# Nanobody variants against a YrrS family protein from Bacillaceae

Target, a YrrS family protein (the sequence may be one domain of it): MTKNWSVVPTQQENHTIITFEKGTLDWEEMTTAVAKGTGLANSDMILWWAEGQGTDRAIATVTNKAQTENYRVYVSWVDGAGYKPVKVEVLYENDQKNR

Starting binder, a nanobody: QVQLVESGGGLVQAGGSLRLSCAASGRTFSIADMGWFRQAPGKERDIVAAILYITDYIYYADSVKGRFTISRDNAKNTVYLQMNSLKPEDTAVYYCNARVYDRETHRQLESWGQGTQVTVSS

Computed backbone of the complex, before any changes:
Amino acid sequence: MTKNWSVVPTQQENHTIITFEKGTLDWEEMTTAVAKGTGLANSDMILWWAEGQGTDRAIATVTNKAQTENYRVYVSWVDGAGYKPVKVEVLYENDQKNR
Amino acid sequence: QVQLVESGGGLVQAGGSLRLSCAASGRTFSIADMGWFRQAPGKERDIVAAILYITDYIYYADSVKGRFTISRDNAKNTVYLQMNSLKPEDTAVYYCNARVYDRETHRQLESWGQGTQVTVSS
């Protein structure tokens, strides 16, 4: 499903790459955009995996804490603005459990 | 690159216990997602338990909750699976898995151990 989500306004002055580094401002802003795409509160989200698609895009696989909802979330960094969800897929199951 | 070596498998009677170990080599162990998967003959390989680095979340498959415990010791670069109250249905080859995203190459780096057999007799 594709919707026009608003951007998560950035507090970063410069951004050239998604770092995937837990605890950084970049990480906080990216995961907030992931949660925005799903409608989950950050505190109710389990992030199972995240990976990049180049320097400006990421794909995350998430569930709620009850593990009753499974999502794939695509986010994009928008220069001068911040992270934005661009696509959300509802998954029938968490595909991180069968590899 | 992470190399994984499992140990601790064997034959045990139902109701017994085993402790699997997975020794890892490589500097990325402390930031990797670590997990145990198992595969019975003719079945797909399924997750048993995992420790997700990014969220510190520990997952257990429903079939093992309350019986199995995953843990890791970063000083020894080792992940463990304590298996209690074993059932014949737990019979499988158990595989250790490590997965990390390398932001410099934009690649998922994933390693599997060779597997260790666990057989639970009635």
């Amino acid at each position: 499903m594709t919707k026009n989500w608003s951007v998560v306004p950035t507090q970063q002055e410069n951004h050239t790459i998604i770092t995937f580094e837990k605890g950084t401002l970049d990480w906080e802003e990216m995961t907030t955009a992931v949660a925005k795409g799903t409608g989950l509160a950050n505190s109710d989200m389990i992030l199972w995996w995240a990976e990049g698609q180049g320097t400006d895009r990421a794909i995350a696989t998430v569930t709620n804490k009850a593990q009753t909802e499974n999502y794939r979330v695509y986010v994009s960094w928008v220069d001068g603005a911040g992270y934005k969800p661009v696509k959300v897929e509802v998954l029938y199951e968490n595909d991180q459990k069968n590899r | 690159q992470v190399q994984l070596v499992e140990s601790g498998g064997g034959l045990v009677q139902a109701g017994g216990s085993l402790r699997l170990s997975c020794a890892a080599s490589g500097r990325t162990f402390s930031i990797a997602d670590m997990g145990w998967f198992r595969q019975a003959p003719g079945k797909e390989r399924d997750i048993v338990a995992a420790i997700l680095y990014i969220t510190d979340y520990i997952y257990y498959a429903d079939s093992v909750k309350g019986r199995f415990t995953i843990s890791r010791d970063n000083a020894k670069n080792t992940v463990y699976l304590q298996m209690n109250s074993l059932k014949p249905e737990d019979t499988a080859v158990y595989y250790c898995n490590a997965r990390v995203y390398d932001r410099e190459t934009h690649r998922q780096l994933e390693s599997w151990g060779q597997g260790t057999q666990v057989t639970v007799s009635s």

## The site

The binder sits on a target strand, I46 to E51, whose W48 and W49 offer broad aromatic surfaces. Around it lie W27 on a helix, the loop residues I17, F20, E21 and K22, then Q67, and the tail from Q96 to R99. The site is therefore greasy in the middle, with positive charge at K22, K97 and R99.

In the starting design, CDR2 covers much of the strand: L52 lies against W48, I54 against W27 and L47, and Y57 and Y59 reach Q67 and K97. CDR3 works around W49 and the tail, and the framework residues F37, R45, I47 and W112 also meet the tail. Both chains have an R99, so each is named with its chain. Binder residues are numbered sequentially along the chain, not by an antibody scheme.

All structures and effects below are computed, not measured in an experiment. Each variant is compared with the running best, the best design so far.

## I54F

The I54F variant is predicted to stabilize the complex, and F54 is carried forward. I54, in CDR2, touches W27 and L47 of the target. F54 keeps both and adds W49 and A50. Y101 in CDR3 shifts in the same model, giving up W49, E51 and G52 and meeting T19. A likely reason for the gain is that the larger aromatic side chain covers more of this greasy surface.

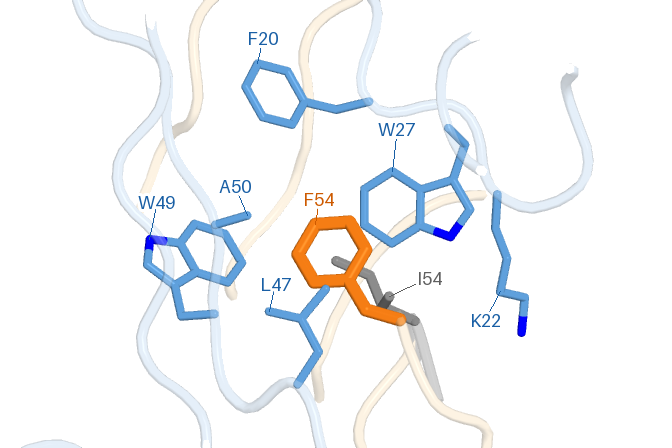
Close-up of I54F, with the old side chain in gray, the new one in orange and target residues F20, K22, W27, L47, W49 and A50 in blue. Only one of the repeated predictions is pictured each time, with dashes for its possible hydrogen bonds; the text goes by what most predictions agree on, which may be fewer bonds.

## Y59I

Changing Y59 to isoleucine is predicted to destabilize the complex, so the running best keeps Y59. This CDR2 tyrosine lies against W48, Q67 and K97 and hydrogen-bonds to K97. I59 retains only the contact with K97. The whole pose shifts too: R45 loses its hydrogen bond to the backbone of the target's R99, and the binder's I47 loses its contacts with K97. Isoleucine has neither the ring nor the hydroxyl of tyrosine, which probably explains the poorer hold.

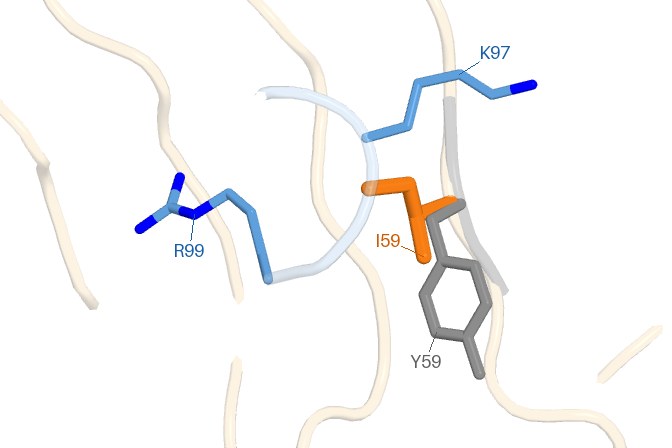
Close-up of Y59I near target residues K97 and R99, with the old binder laid onto the new pose.

## Y57E

With Y57E, the complex is predicted to be strongly destabilized, and the change is dropped. Y57, also in CDR2, rests against I46 and hydrogen-bonds to Q67. The variant has no reliable modelled pose, so the contacts of E57 cannot be read. The change replaces an aromatic ring with a charged group beside the greasy I46, a plausible source of the loss.

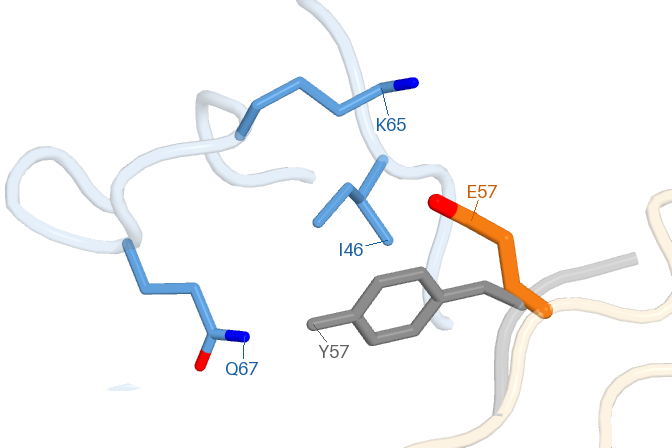
Close-up of Y57E, laid onto the earlier design's pose, with target residues I46, K65 and Q67.

## Y57W

This variant puts a different aromatic residue at the same position. It, too, is predicted to destabilize the complex strongly, and Y57 stays. The starting contacts are the same, I46 and the hydrogen bond to Q67, and again the model does not settle on a trustworthy pose. Tryptophan keeps the aromatic character but is bulkier and lacks the tyrosine hydroxyl. Either difference could matter, and the model does not separate them.

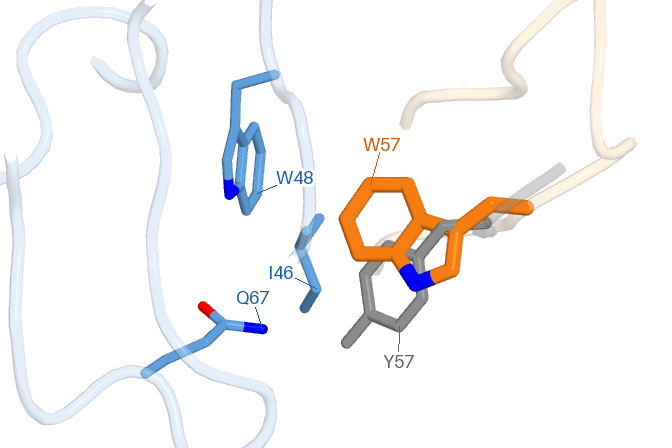
Close-up of Y57W, laid onto the earlier design's pose, with target residues I46, W48 and Q67.

## A32F

A32F is predicted to stabilize the complex and joins the running best. A32, in CDR1, has no steady contact with the target. F32 lies against F20, W49 and A50, so CDR1 now takes a clear part in the interface. The inference is simple: a large aromatic side chain gives greasy contact where alanine was too small to provide any.

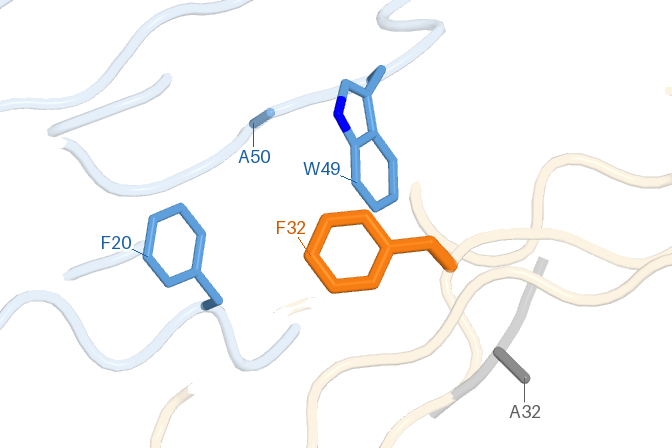
Close-up of A32F with target residues F20, W49 and A50.

## L52Y

In CDR2, L52Y is predicted to destabilize the complex strongly, and L52 is retained. L52 lies against W48. No dependable pose emerges for Y52, so its own contacts remain unknown. Tyrosine is bulkier than leucine and carries a polar hydroxyl, and this spot may have little room for either.

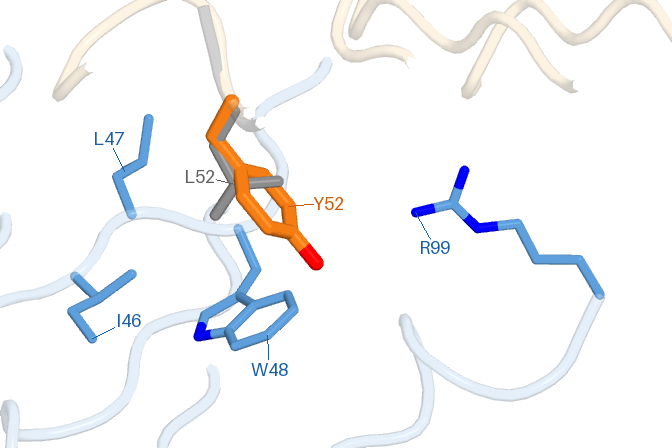
Close-up of L52Y, laid onto the earlier design's pose, with target residues I46, L47, W48 and R99.

## L52R, F54Y and Y59D

Together, these three CDR2 changes are predicted to destabilize the complex strongly, and none is kept. Before them, L52 touches W48, F54 sits among F20, E21, K22 and W27, and Y59 meets W48 and K97. The variant's pose is too uncertain to show what replaces those contacts. Two of the changes put charge where greasy or aromatic side chains had met W48, which may contribute. The share of each change, including the mild F54Y, cannot be isolated.

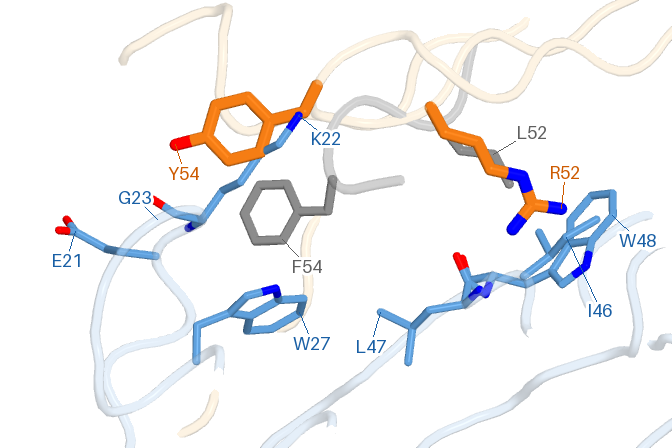
Close-up of L52R and F54Y, laid onto the earlier design's pose, with target residues E21, K22, G23, W27, I46, L47 and W48.

## E110D

E110D, in CDR3, is predicted to destabilize the complex, and E110 remains. The change keeps the negative charge but shortens the side chain. Both E110 and D110 make only marginal contact with the target's R99, so the contacts do not explain the result. Shorter reach toward that positive charge is a possible reason, no more.

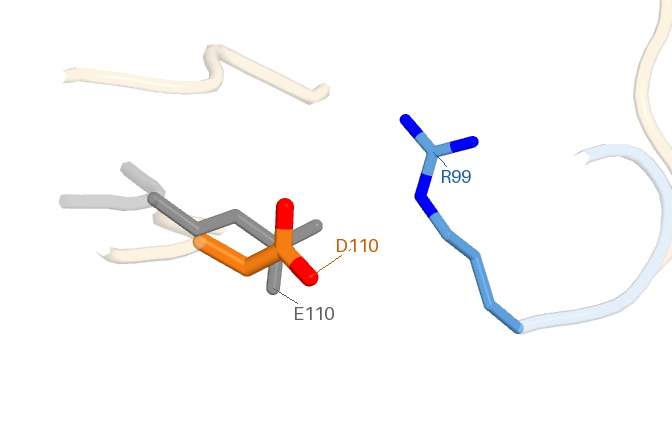
Close-up of E110D with target residue R99.

## L52Q

Here L52 gives way to a polar side chain of similar length. L52Q is predicted to destabilize the complex strongly, so L52 stays. The leucine's contact is again with W48, and the pose of Q52 is not reliable. Glutamine is uncharged but polar, and probably a poorer match than leucine for the face of a tryptophan.

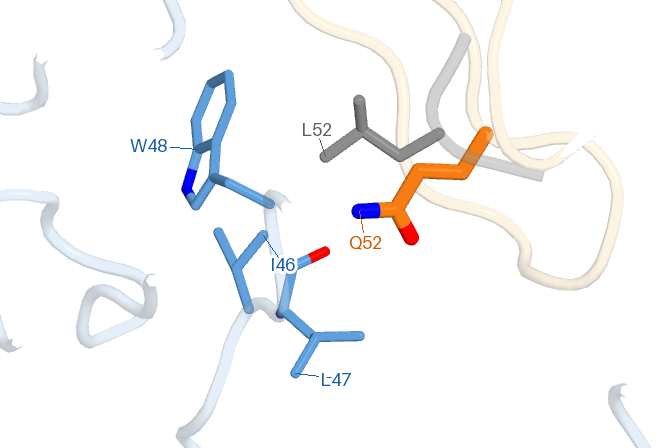
Close-up of L52Q, laid onto the earlier design's pose, with target residues I46, L47 and W48.

## Q108I

At Q108 in CDR3, isoleucine is predicted to destabilize the complex strongly, and the change is not kept. Q108 lies against W49 and E51. The variant lacks a trustworthy pose, leaving the new contacts unknown. Isoleucine removes the polar amide, which may be useful beside the charged E51, although the model shows no hydrogen bond there in the running best.

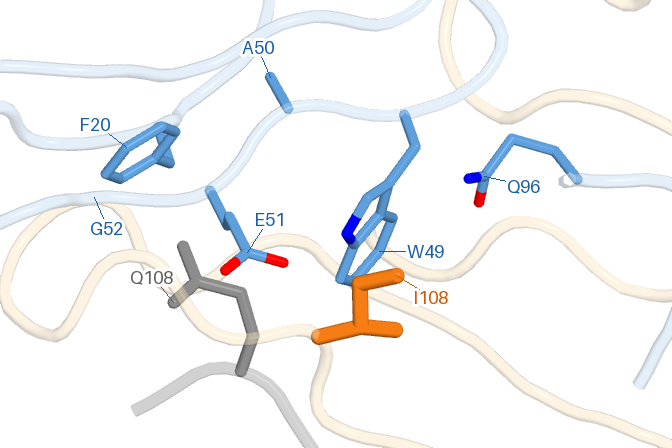
Close-up of Q108I, laid onto the earlier design's pose, with target residues F20, W49, A50, E51, G52 and Q96.

## F54R

F54R replaces the phenylalanine introduced earlier, and it is predicted to destabilize the complex strongly. F54 is kept. It sits among F20, E21, K22 and W27, while R54 cannot be placed with confidence. Arginine brings a positive charge close to K22 and gives up the greasy ring that suits F20 and W27, so a loss is chemically reasonable.

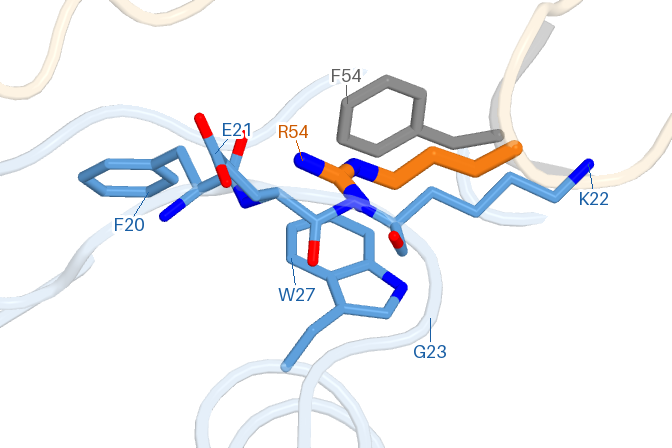
Close-up of F54R, laid onto the earlier design's pose, with target residues F20, E21, K22, G23 and W27.

## S30Q, Y57N and Y101M

This variant combines one change in each CDR. It is predicted to destabilize the complex, and all three are dropped. S30 had only a marginal contact with F20, and Q30 has no steady one. Y57 had met I46 and W48 and hydrogen-bonded to Q67; N57 holds none of these. Y101 had lain against T19 and F20, whereas M101 only grazes T19 and E21. Q108 also loses W49. The loss of two tyrosines' contacts fits the outcome, but the changes were not tested separately here.

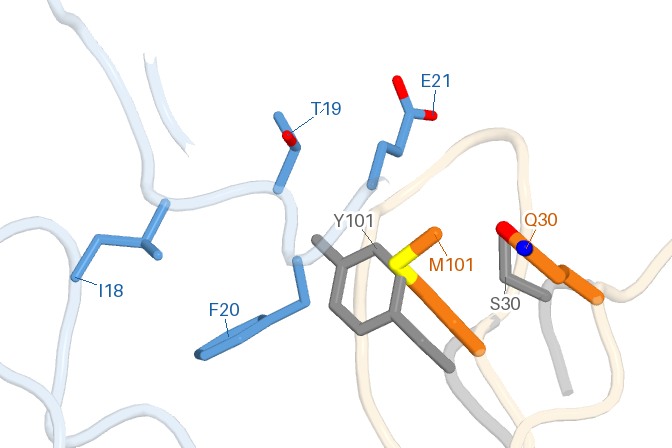
Close-up of S30Q and Y101M with target residues I18, T19, F20 and E21.

## Y53I, H106G and L109V

Taken together, these changes are predicted to stabilize the complex, and all three enter the running best. I53 keeps the backbone hydrogen bond to K22 that Y53 made. H106 had touched I17, while G106 has only a slight contact with F20. Neither L109 nor V109 steadily meets the target. Elsewhere, F32 moves from F20 to L47 and W48, and the binder's I47 gains a backbone hydrogen bond to N98, but R103 loses its salt bridge with E21 and W112 its contact with the target's R99. With gains and losses mixed, the contacts do not explain the improvement or credit any one change.

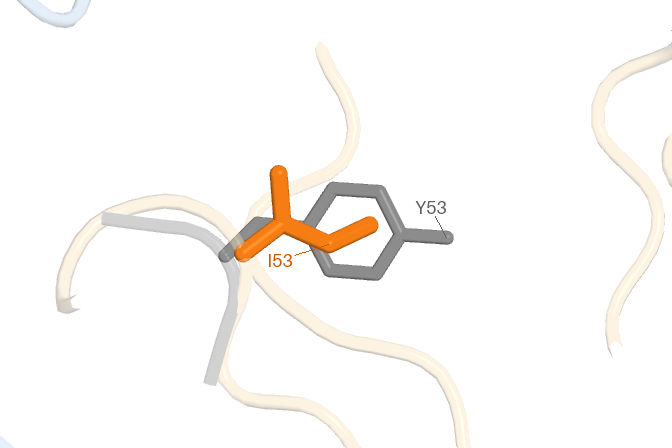
Close-up of Y53I, where no target residue is close enough to be drawn.

## Y101F

Y101F removes a single hydroxyl from CDR3. It is predicted to destabilize the complex, so Y101 stays. The tyrosine lies against F20, W49 and A50 and hydrogen-bonds to the backbone of A50. F101 keeps F20 and W49 but loses both contacts with A50. Since the ring remains, the missing hydroxyl and its hydrogen bond are the likely cause.

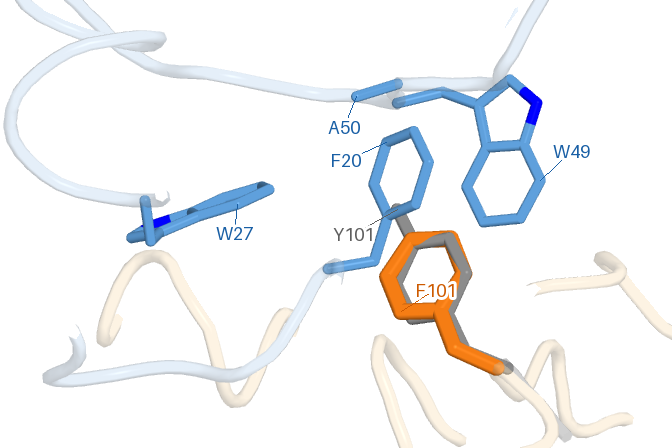
Close-up of Y101F with target residues F20, W27, W49 and A50.

## R99Q

Exchanging the binder's R99 for glutamine is predicted to destabilize the complex strongly, and the arginine is kept. This CDR3 residue hydrogen-bonds to Q96 and to the backbone of W48, and lies against W49 and the target's R99 despite their like charges. Q99 has no reliable pose. Glutamine is polar but shorter, so it probably cannot maintain so many contacts at once.

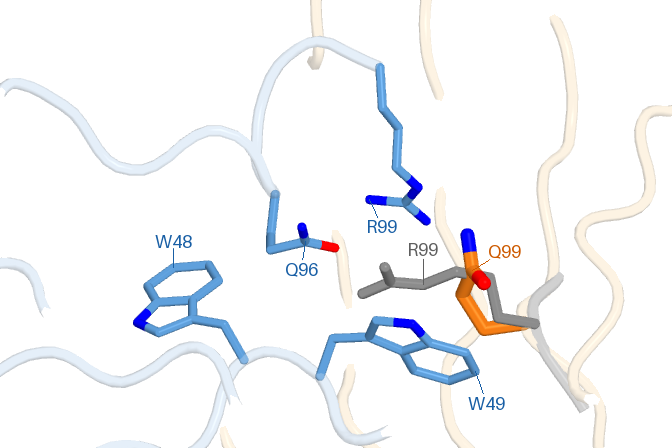
Close-up of the binder change R99Q, laid onto the earlier design's pose, with target residues W48, W49, Q96 and R99.

## I53F, T55A and Y59K

These three CDR2 changes are together predicted to destabilize the complex strongly, and none is carried forward. F53 keeps the backbone hydrogen bond to K22. T55 had touched I46 and L47, with a side-chain hydrogen bond to the backbone of L47; A55 makes a backbone-to-backbone bond there instead and touches W48. Y59 gives up W48 and K97, and K59 hydrogen-bonds to the backbone of N98. The pose shifts, F32 leaves L47 and W48 for F20, and R45 loses its bond to the target's R99. Adding a lysine near K97 may be unfavorable, but the changes cannot be separated.

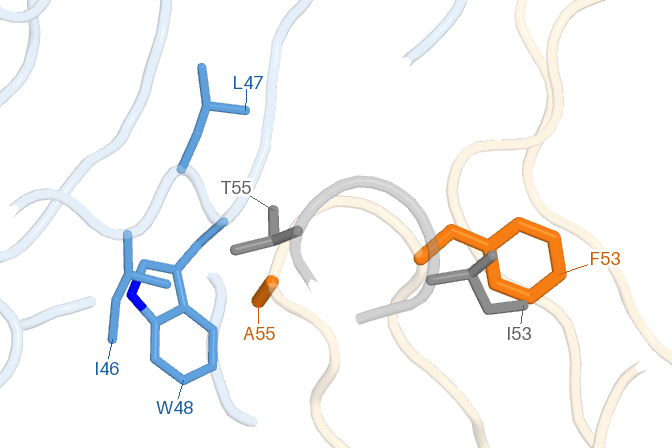
Close-up of I53F and T55A with target residues I46, L47 and W48.

## The best design

The overall best is the variant with Y53I, H106G and L109V added to I54F and A32F. Its complex is predicted to be far more stable than that of the starting design.

Best binder: QVQLVESGGGLVQAGGSLRLSCAASGRTFSIFDMGWFRQAPGKERDIVAAILIFTDYIYYADSVKGRFTISRDNAKNTVYLQMNSLKPEDTAVYYCNARVYDRETGRQVESWGQGTQVTVSS

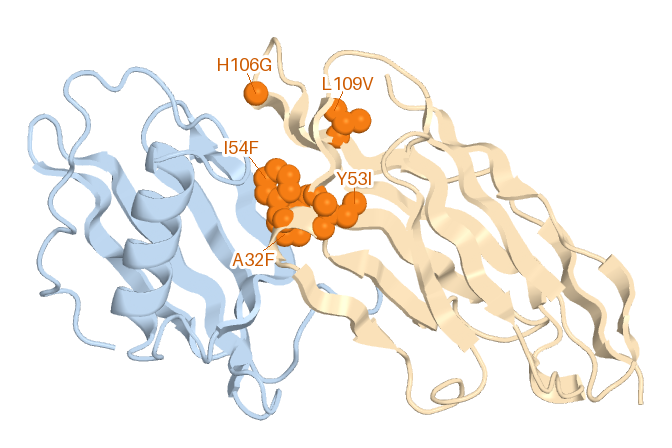
The whole complex, with the target in pale blue, the binder in pale orange and the side chains that differ from the start as orange spheres.

## What this target wants from a binder

The predictions favor greasy and aromatic side chains over the center of the site. Phenylalanine suits position 32, against L47, W48 and W49, and position 54, among F20, K22 and W27. Arginine at 54 is disfavored. Position 52 favors leucine against W48; tyrosine and glutamine each do much worse, and arginine fails as part of a combination.

Tyrosines serve where a ring and a hydroxyl both have work to do. At 57, neither glutamate nor tryptophan replaces tyrosine, and asparagine appears only in a losing combination. At 59, isoleucine is worse; aspartate and lysine also lose, though only alongside other changes. At 101, the hydroxyl that bonds to the backbone of A50 appears worth keeping.

At the edge of the site, long polar side chains matter. The predictions favor arginine at 99, glutamine at 108 and glutamate rather than aspartate at 110, near the target's R99. In the best model, D33 also forms a salt bridge with that arginine, and D56 with K22, though neither was varied. Acids placed toward the target's positive charges therefore look sensible, while charge set against its tryptophans looks risky. Positions 53, 55, 106 and 109 changed only in combinations, so their individual preferences remain open.